Nanobody mutations against a Myxococcota STAS/SEC14 domain-containing protein

Target sequence: MSECIFKWVKKDDLMVGVNTAGPIDDKTWAAFMEDFTAGDFSYYIGGTLGILEVSPVQRRQAAVALREHSMGLVVITDDVLVRGVVTAVSWLGAKVRSFAWKDFDRAMDHINIVDRKQEVTEILDRLRAECLAELEAQREERRRSLHG

Starting nanobody sequence: QVQLQESGGGLVQAGGSLRLSCAASGRTSSIVVVGWFRKAPGKEREFVAAIVLGSGTTYYADSVKGRFAFSRDNAKNTVYLQMNSLKPEDTAVYYCVAVAAVDDDYTLLGYKKYWGQGTQVTVSS

The two are predicted to dock like this:
Amino acid sequence: MSECIFKWVKKDDLMVGVNTAGPIDDKTWAAFMEDFTAGDFSYYIGGTLGILEVSPVQRRQAAVALREHSMGLVVITDDVLVRGVVTAVSWLGAKVRSFAWKDFDRAMDHINIVDRKQEVTEILDRLRAECLAELEAQREERRRSLHG
Amino acid sequence: QVQLQESGGGLVQAGGSLRLSCAASGRTSSIVVVGWFRKAPGKEREFVAAIVLGSGTTYYADSVKGRFAFSRDNAKNTVYLQMNSLKPEDTAVYYCVAVAAVDDDYTLLGYKKYWGQGTQVTVSS
Repeated sequence: MSECIFKWVKKDDLMVGVNTAGPIDDKTWAAFMEDFTAGDFSYYIGGTLGILEVSPVQRRQAAVALREHSMGLVVITDDVLVRGVVTAVSWLGAKVRSFAWKDFDRAMDHINIVDRKQEVTEILDRLRAECLAELEAQREERRRSLHG
Repeated sequence: QVQLQESGGGLVQAGGSLRLSCAASGRTSSIVVVGWFRKAPGKEREFVAAIVLGSGTTYYADSVKGRFAFSRDNAKNTVYLQMNSLKPEDTAVYYCVAVAAVDDDYTLLGYKKYWGQGTQVTVSS
């Protein structure tokens, strides 16, 4: 079972996260939603290393939170269909933009009001490295279980 | 629920053209994105092109930019992919995909993908 690894930080008026593929457990999702809704953030910046799978309940919680908060979303993903959905949602009036991982510097330029690009890049790189390390640890544990 | 039917594939000589069609049925008003992917033998399925129906925004893989283009008929239930200057490396089964809202939830996480059965495109040298 591949559980989503989801890591995030709060930094001043920004919330920055990275997730891996798979279903997210309710405890992790609840902690994220608590942080997401508790602050007065200008943007959530979310990178994906794979498709985050949410339950119908988790999805509704996010929808309510987005309606109740005046927060912009930046989605960093290599899934072009997800980028298309973000474009469609943006066309309908939501404050959301998407970028490929190779273009994340442009994403930072787009939303940076001050010289915060380097700070956010360092946070994203750290979170991405932590997610990849934990994902590799999961893969090694699974391989040992199959051979052990 | 959305159903897709592809057509327009076939055999063509290098340098030739084909126009693929993707006709949608079912809950078609909920579709927000239509795309094409292709699968060649021995290769992984790869993205070809996508169009956001409301805005008209298009995305193309680098390998097809300038050669492939979307168009639509008046019904908006059918999108077309015009494929020009075809090369042997374009040979593949082409799949249409639609991304549609679930339960009238038009938020970021409220979408599901629906795939067609595929249509074969063969480009001879």

The site is a largely hydrophobic helix running from target V80 to L92, with D79 just before it and W29, V54 and R59 nearby. The nanobody meets it with all three CDRs and some framework, and starts as the current lead. Its numbering is sequential and follows no antibody scheme. Every structure and binding outcome here is computed, not measured.

The first design combines G54->R and S55->Q in CDR2 with V99->L in CDR3, and the outcome is a large predicted loss of binding. Binder R54 loses the glycine's faint touch on target W91. Q55 still lies against target W91, and L99 against target L81 and V85. Such similar contacts do not explain the loss.

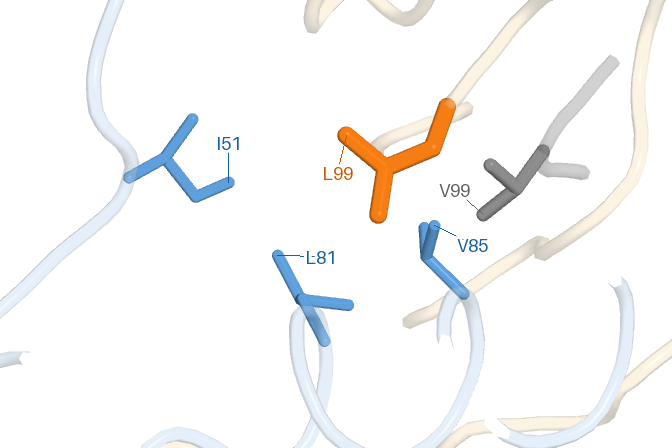
V99->L beside target I51, L81 and V85, with the old side chain gray, the new one orange and target residues blue. Throughout, dashed lines are the polar contacts of just the one model drawn; some don't hold up in repeat predictions, and the text doesn't count them.

Relative to the current lead, V33->H in CDR1 makes the predicted interaction much weaker. The valine sits against target G84 and V85, whereas the histidine variant cannot be placed reliably. A glycine lets the helix come very close, probably leaving no room for a larger, polar ring.

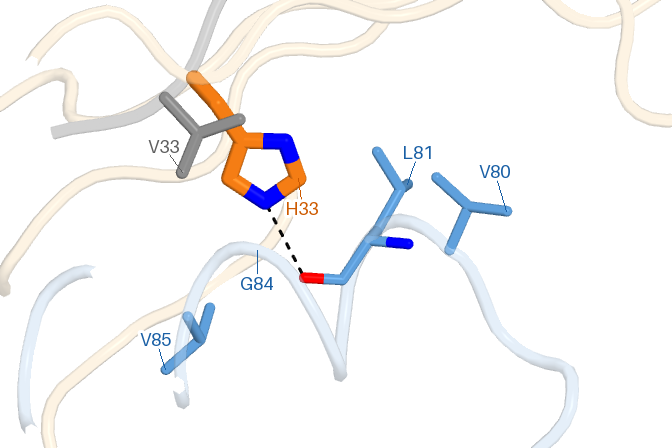
V33->H beside target V80, L81, G84 and V85.

After Y59->Q in CDR2 and L108->Q in CDR3, the binder is expected to hold on far more loosely. Binder Q59 stays against target V80 but trades the tyrosine's hydrogen bond with target T87 for bonds to the backbone of D78 and V80. Q108 leaves target V86 for L92, G93 and A94, hydrogen bonding to the L92 backbone. The whole binder shifts, and its V33, F47 and V52 lose helix contacts. The new polar bonds apparently cannot make up for that.

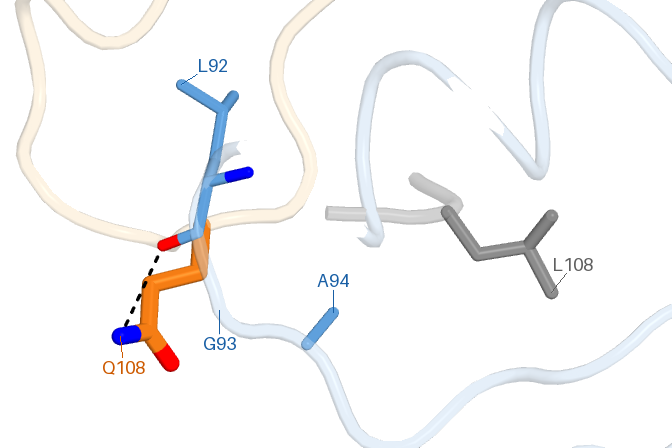
L108->Q beside target L92, G93 and A94, with the old binder overlaid on the new pose.

With T57->S in CDR2 and D105->Y and L108->Q in CDR3, predicted affinity is far lower than the current lead's. The original residues contribute, respectively, contact with target T87, a salt bridge to target R59 and contact with target V86. The variant has no dependable placement, so the damage cannot be assigned to one mutation.

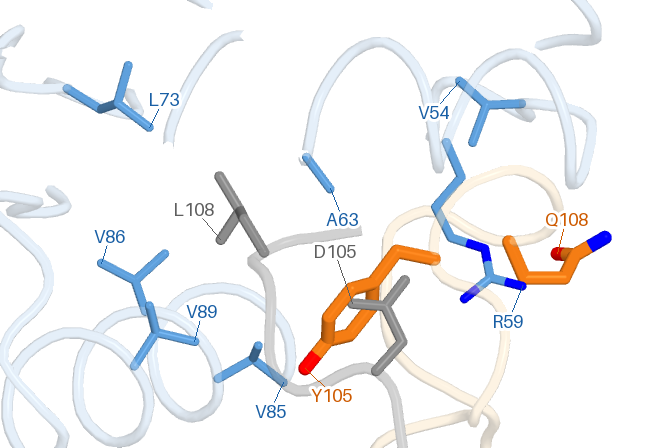
L108->Q and D105->Y near target R59, A63, V86 and V89, with the variant overlaid on the earlier design's pose.

Pairing T57->S with L108->A computes as negative for binding. S57 only grazes target T87, and A108 gives up target V86 for marginal contact with L73 and V89. Binder D103 also loses its salt bridge to target R59. Both side chains shrink, which plausibly leaves the interface underfilled.

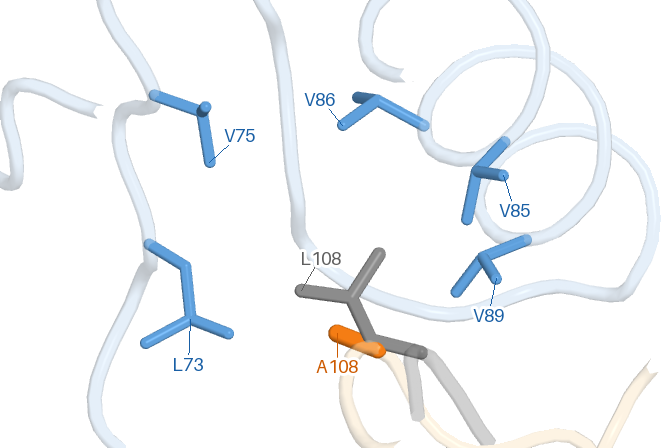
L108->A beside target L73, V75, V85, V86 and V89.

The outcome of V33->T in CDR1, V52->Y in CDR2 and G110->F in CDR3 is a large predicted loss, with no credible binding arrangement. In the current lead both valines meet target G84, binder V52 also covers target T87 and A88, and G110 just brushes target R59. Added polarity or bulk against the helix could be responsible, but the effects are not separated.

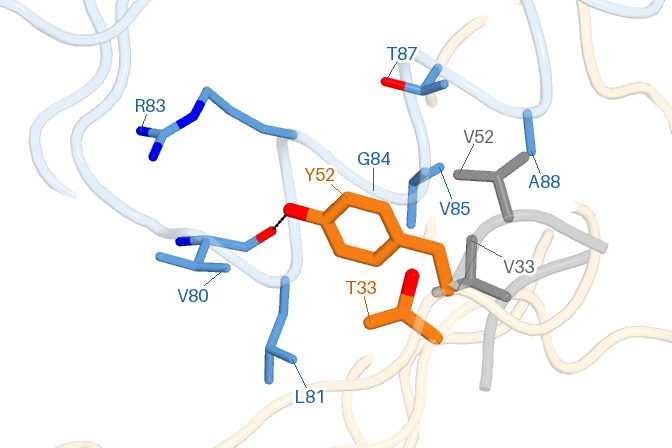
V52->Y and V33->T beside target G84, V85, T87 and A88.

Relative to the current lead, Y59->E in CDR2 makes the predicted interaction stronger. The glutamate keeps the contact with target V80 and exchanges the hydrogen bond to target T87 for a salt bridge to target R83. An acid seems well suited to this charged spot on a greasy helix. This design becomes the current lead.

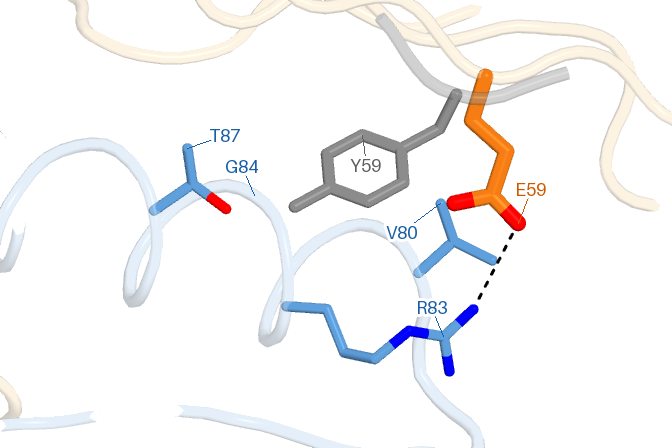
Y59->E beside target V80, R83, G84 and T87.

After V52->Q and E59->I, both in CDR2, the modelled hold is far looser. Binder Q52 keeps target A88 but loses G84 and T87. I59 cannot pair with target R83 and hardly reaches V80. A polar group replaces a close hydrophobic fit and a hydrocarbon replaces a charge partner, so both may cost binding.

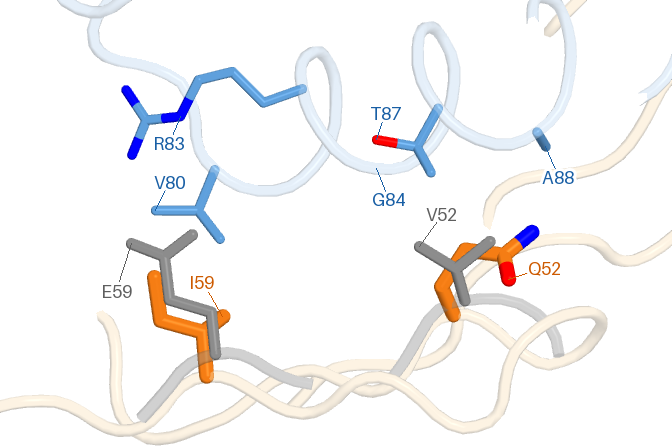
V52->Q and E59->I beside target V80, R83, G84, T87 and A88.

For D105->N with L108->S in CDR3, expected affinity is much lower. The neutral N105 loses the salt bridge to target R59. S108 moves to that arginine, leaving the leucine's light contacts with target L73, V75, V85 and V86. Binder L109 also comes away from target W29 and V54, suggesting that the disturbance spreads along the loop.

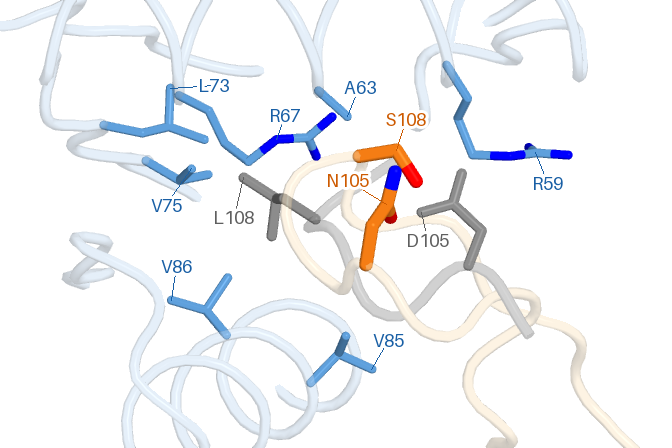
L108->S and D105->N near target R59, L73, V75, V85 and V86.

The CDR3 mutations Y106->I, Y111->F and K113->R together compute as positive for binding. I106 leaves target L92 and lightly touches V89. F111 keeps target V85 and V89 while shedding a hydroxyl, which may suit these nonpolar neighbors. R113 preserves the salt bridge to target D79 and the contact with L81. Meanwhile binder L108 gains target V89, and binder D105 switches its salt bridge from target R59 to R67. The credit cannot be divided, and all three carry forward in the current lead.

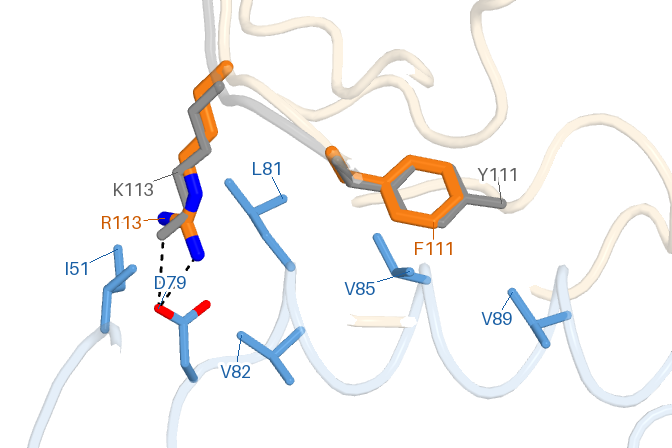
K113->R and Y111->F beside target D79, L81, V85 and V89.

The outcome of V52->I and S55->T in CDR2 with D105->L in CDR3 is a large predicted loss. Binder I52 still covers target G84, T87 and A88, and T55 still meets target W91. L105 rests on target A63, giving up the salt bridge to R67. That lost charge pair is the most visible change, though crowding by the larger CDR2 residues is also possible.

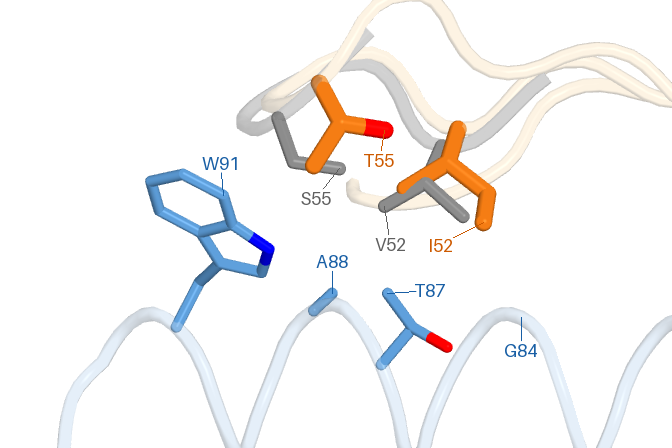
V52->I and S55->T beside target G84, T87, A88 and W91.

Relative to the current lead, S55->K in CDR2 with F111->W in CDR3 makes the modelled interaction stronger. K55 stays against target W91, where its long chain may suit the flat ring. W111 keeps target V85 and trades V89 for I51 and V82. Binder V52 and T57 gain target W91, and binder I106 settles onto target V85, although binder V32, V33 and V52 each shed some helix contact. Better filling of the hydrophobic surface is a plausible reason, but neither mutation is tested alone. Both join the current lead.

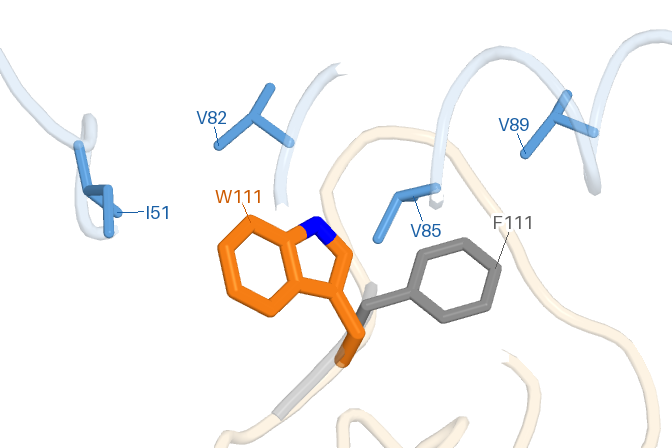
F111->W beside target I51, V82, V85 and V89.

After D103->N and I106->T in CDR3, the binder is predicted to hold on more loosely. N103 cannot keep the salt bridge to target R59. T106 abandons target V85, A88 and V89 and only skims L66, while binder W111 loses target I51. Removing the charge, the hydrophobic contact or both could account for this.

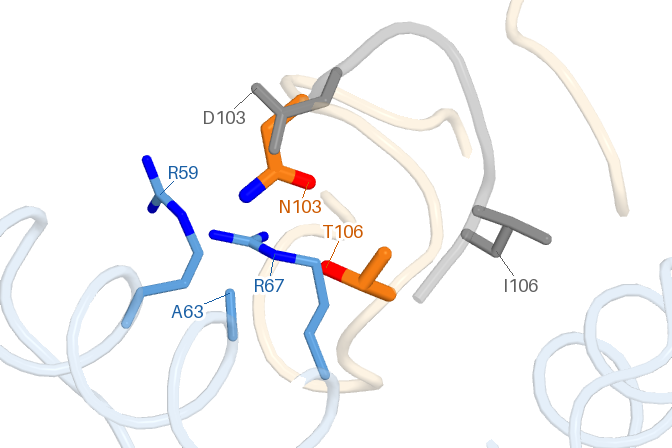
I106->T and D103->N near target R59, A63 and R67, with the old binder overlaid on the new pose.

With V97->G at the base of CDR3, computed affinity is lower. The valine rests against target L81, which glycine has no side chain to reach. Binder V33 picks up contact with that leucine, but apparently does not replace the missing support.

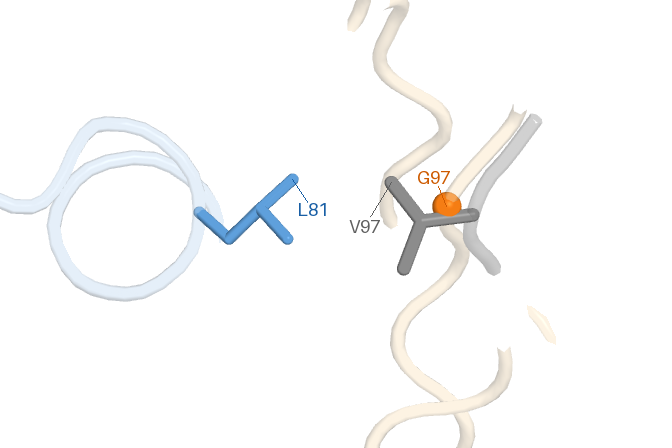
V97->G beside target L81.

T107->S in CDR3 computes as negative for binding. The threonine only brushes target R59, V85 and V89, and the serine retains just the touch on R59. The larger change is next door, where binder I106 loses target V85, A88 and V89. T107 may therefore matter mainly by shaping the loop.

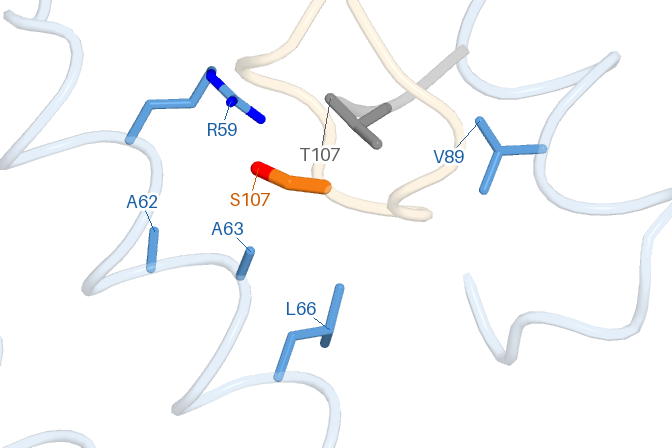
T107->S near target R59, A62, A63, L66 and V89.

The outcome of K55->S and E59->Y in CDR2 with I106->Y in CDR3, all returns to starting residues, is a large predicted loss. S55 still meets target W91, but binder V52 and T57 no longer do. Binder Y59 exchanges the salt bridge to target R83 for the old hydrogen bond to T87, and Y106 moves back to target L92. Binder W111 and R113 evidently cannot sustain the gains by themselves.

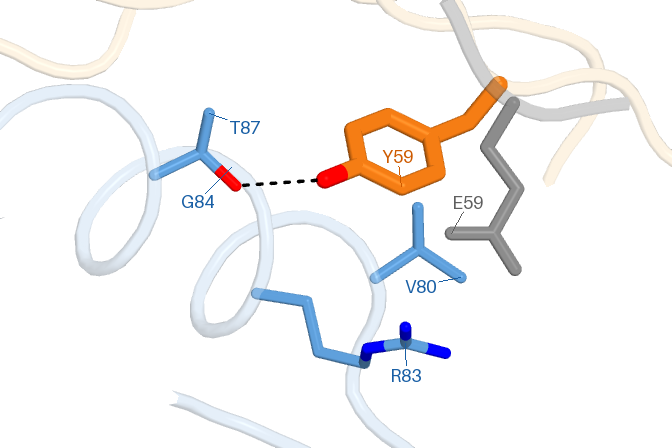
E59->Y beside target V80, R83, G84 and T87.

Relative to the current lead, G54->L in CDR2 with V99->Y and L109->M in CDR3 makes the predicted interaction much weaker. Binder L54 rests on target W91. Y99 keeps target L81 and V85, adding V82 and a hydrogen bond to D79. M109 keeps target W29 and V54 and swaps R59 for L52 and A62. Elsewhere, binder V52, T57 and I106 lose target A88, W91 and V85, respectively, so the added bulk may disturb the overall fit. As in the first design, binder G54 and V99 change together, leaving their roles unresolved.

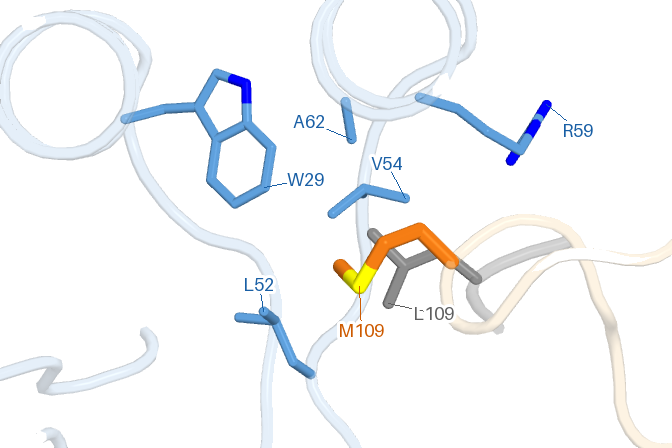
L109->M beside target W29, L52, V54, R59 and A62.

After T107->W in CDR3, the expected hold is looser. The tryptophan makes fuller contact than the threonine, lying against target A62, A63 and L66. However, binder I106 again leaves target V85, A88 and V89, this time for L92. Since both serine and tryptophan dislodge I106, threonine seems to help position its neighbor.

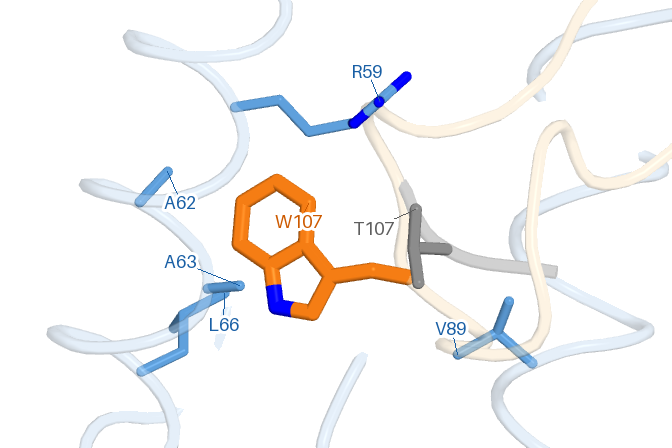
T107->W beside target R59, A62, A63, L66 and V89.

The best design overall is the one that adds S55->K and F111->W. Relative to the start it carries S55->K, Y59->E, Y106->I, Y111->W and K113->R, and it is predicted to bind far better, with a confidently modelled interface.

Final nanobody sequence: QVQLQESGGGLVQAGGSLRLSCAASGRTSSIVVVGWFRKAPGKEREFVAAIVLGKGTTEYADSVKGRFAFSRDNAKNTVYLQMNSLKPEDTAVYYCVAVAAVDDDITLLGWKRYWGQGTQVTVSS

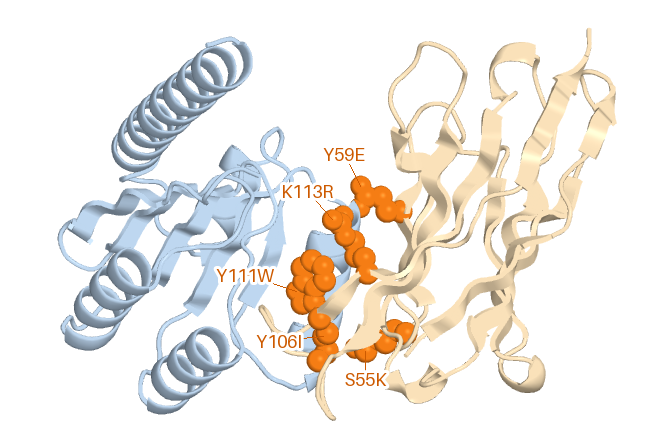
The final complex, with the target pale blue, the binder pale orange and side chains that differ from the start as orange spheres.

The predictions favor a close hydrophobic fit along the target helix. Binder V33 and V52 provide compact side chains over target G84, while binder F37, F47, V97 and V99 cover target V80, L81 and V85. In CDR3, aliphatic I106 and L108 cover the stretch from target V85 to V89, L109 reaches target W29 and V54, and the large aromatic W111 meets target I51, V82 and V85. Binder V52, K55 and T57 gather around target W91.

Around that core, the predictions favor complementary charges: binder E59 for target R83, binder D103 for target R59 and binder R113 for target D79. The acid at binder position 59 is the only gain isolated to a single mutation.

The changes to avoid, as modelled, are a bulky polar ring at binder position 33, removal of the side chain at 97, and serine or tryptophan in place of T107. Designs that enlarge binder V52, replace G54 and V99, make L108 small or polar, or remove the charge of D103 or D105 also fare worse, though always alongside other mutations. New contacts tend not to pay off when they come at the expense of the existing fit on the helix.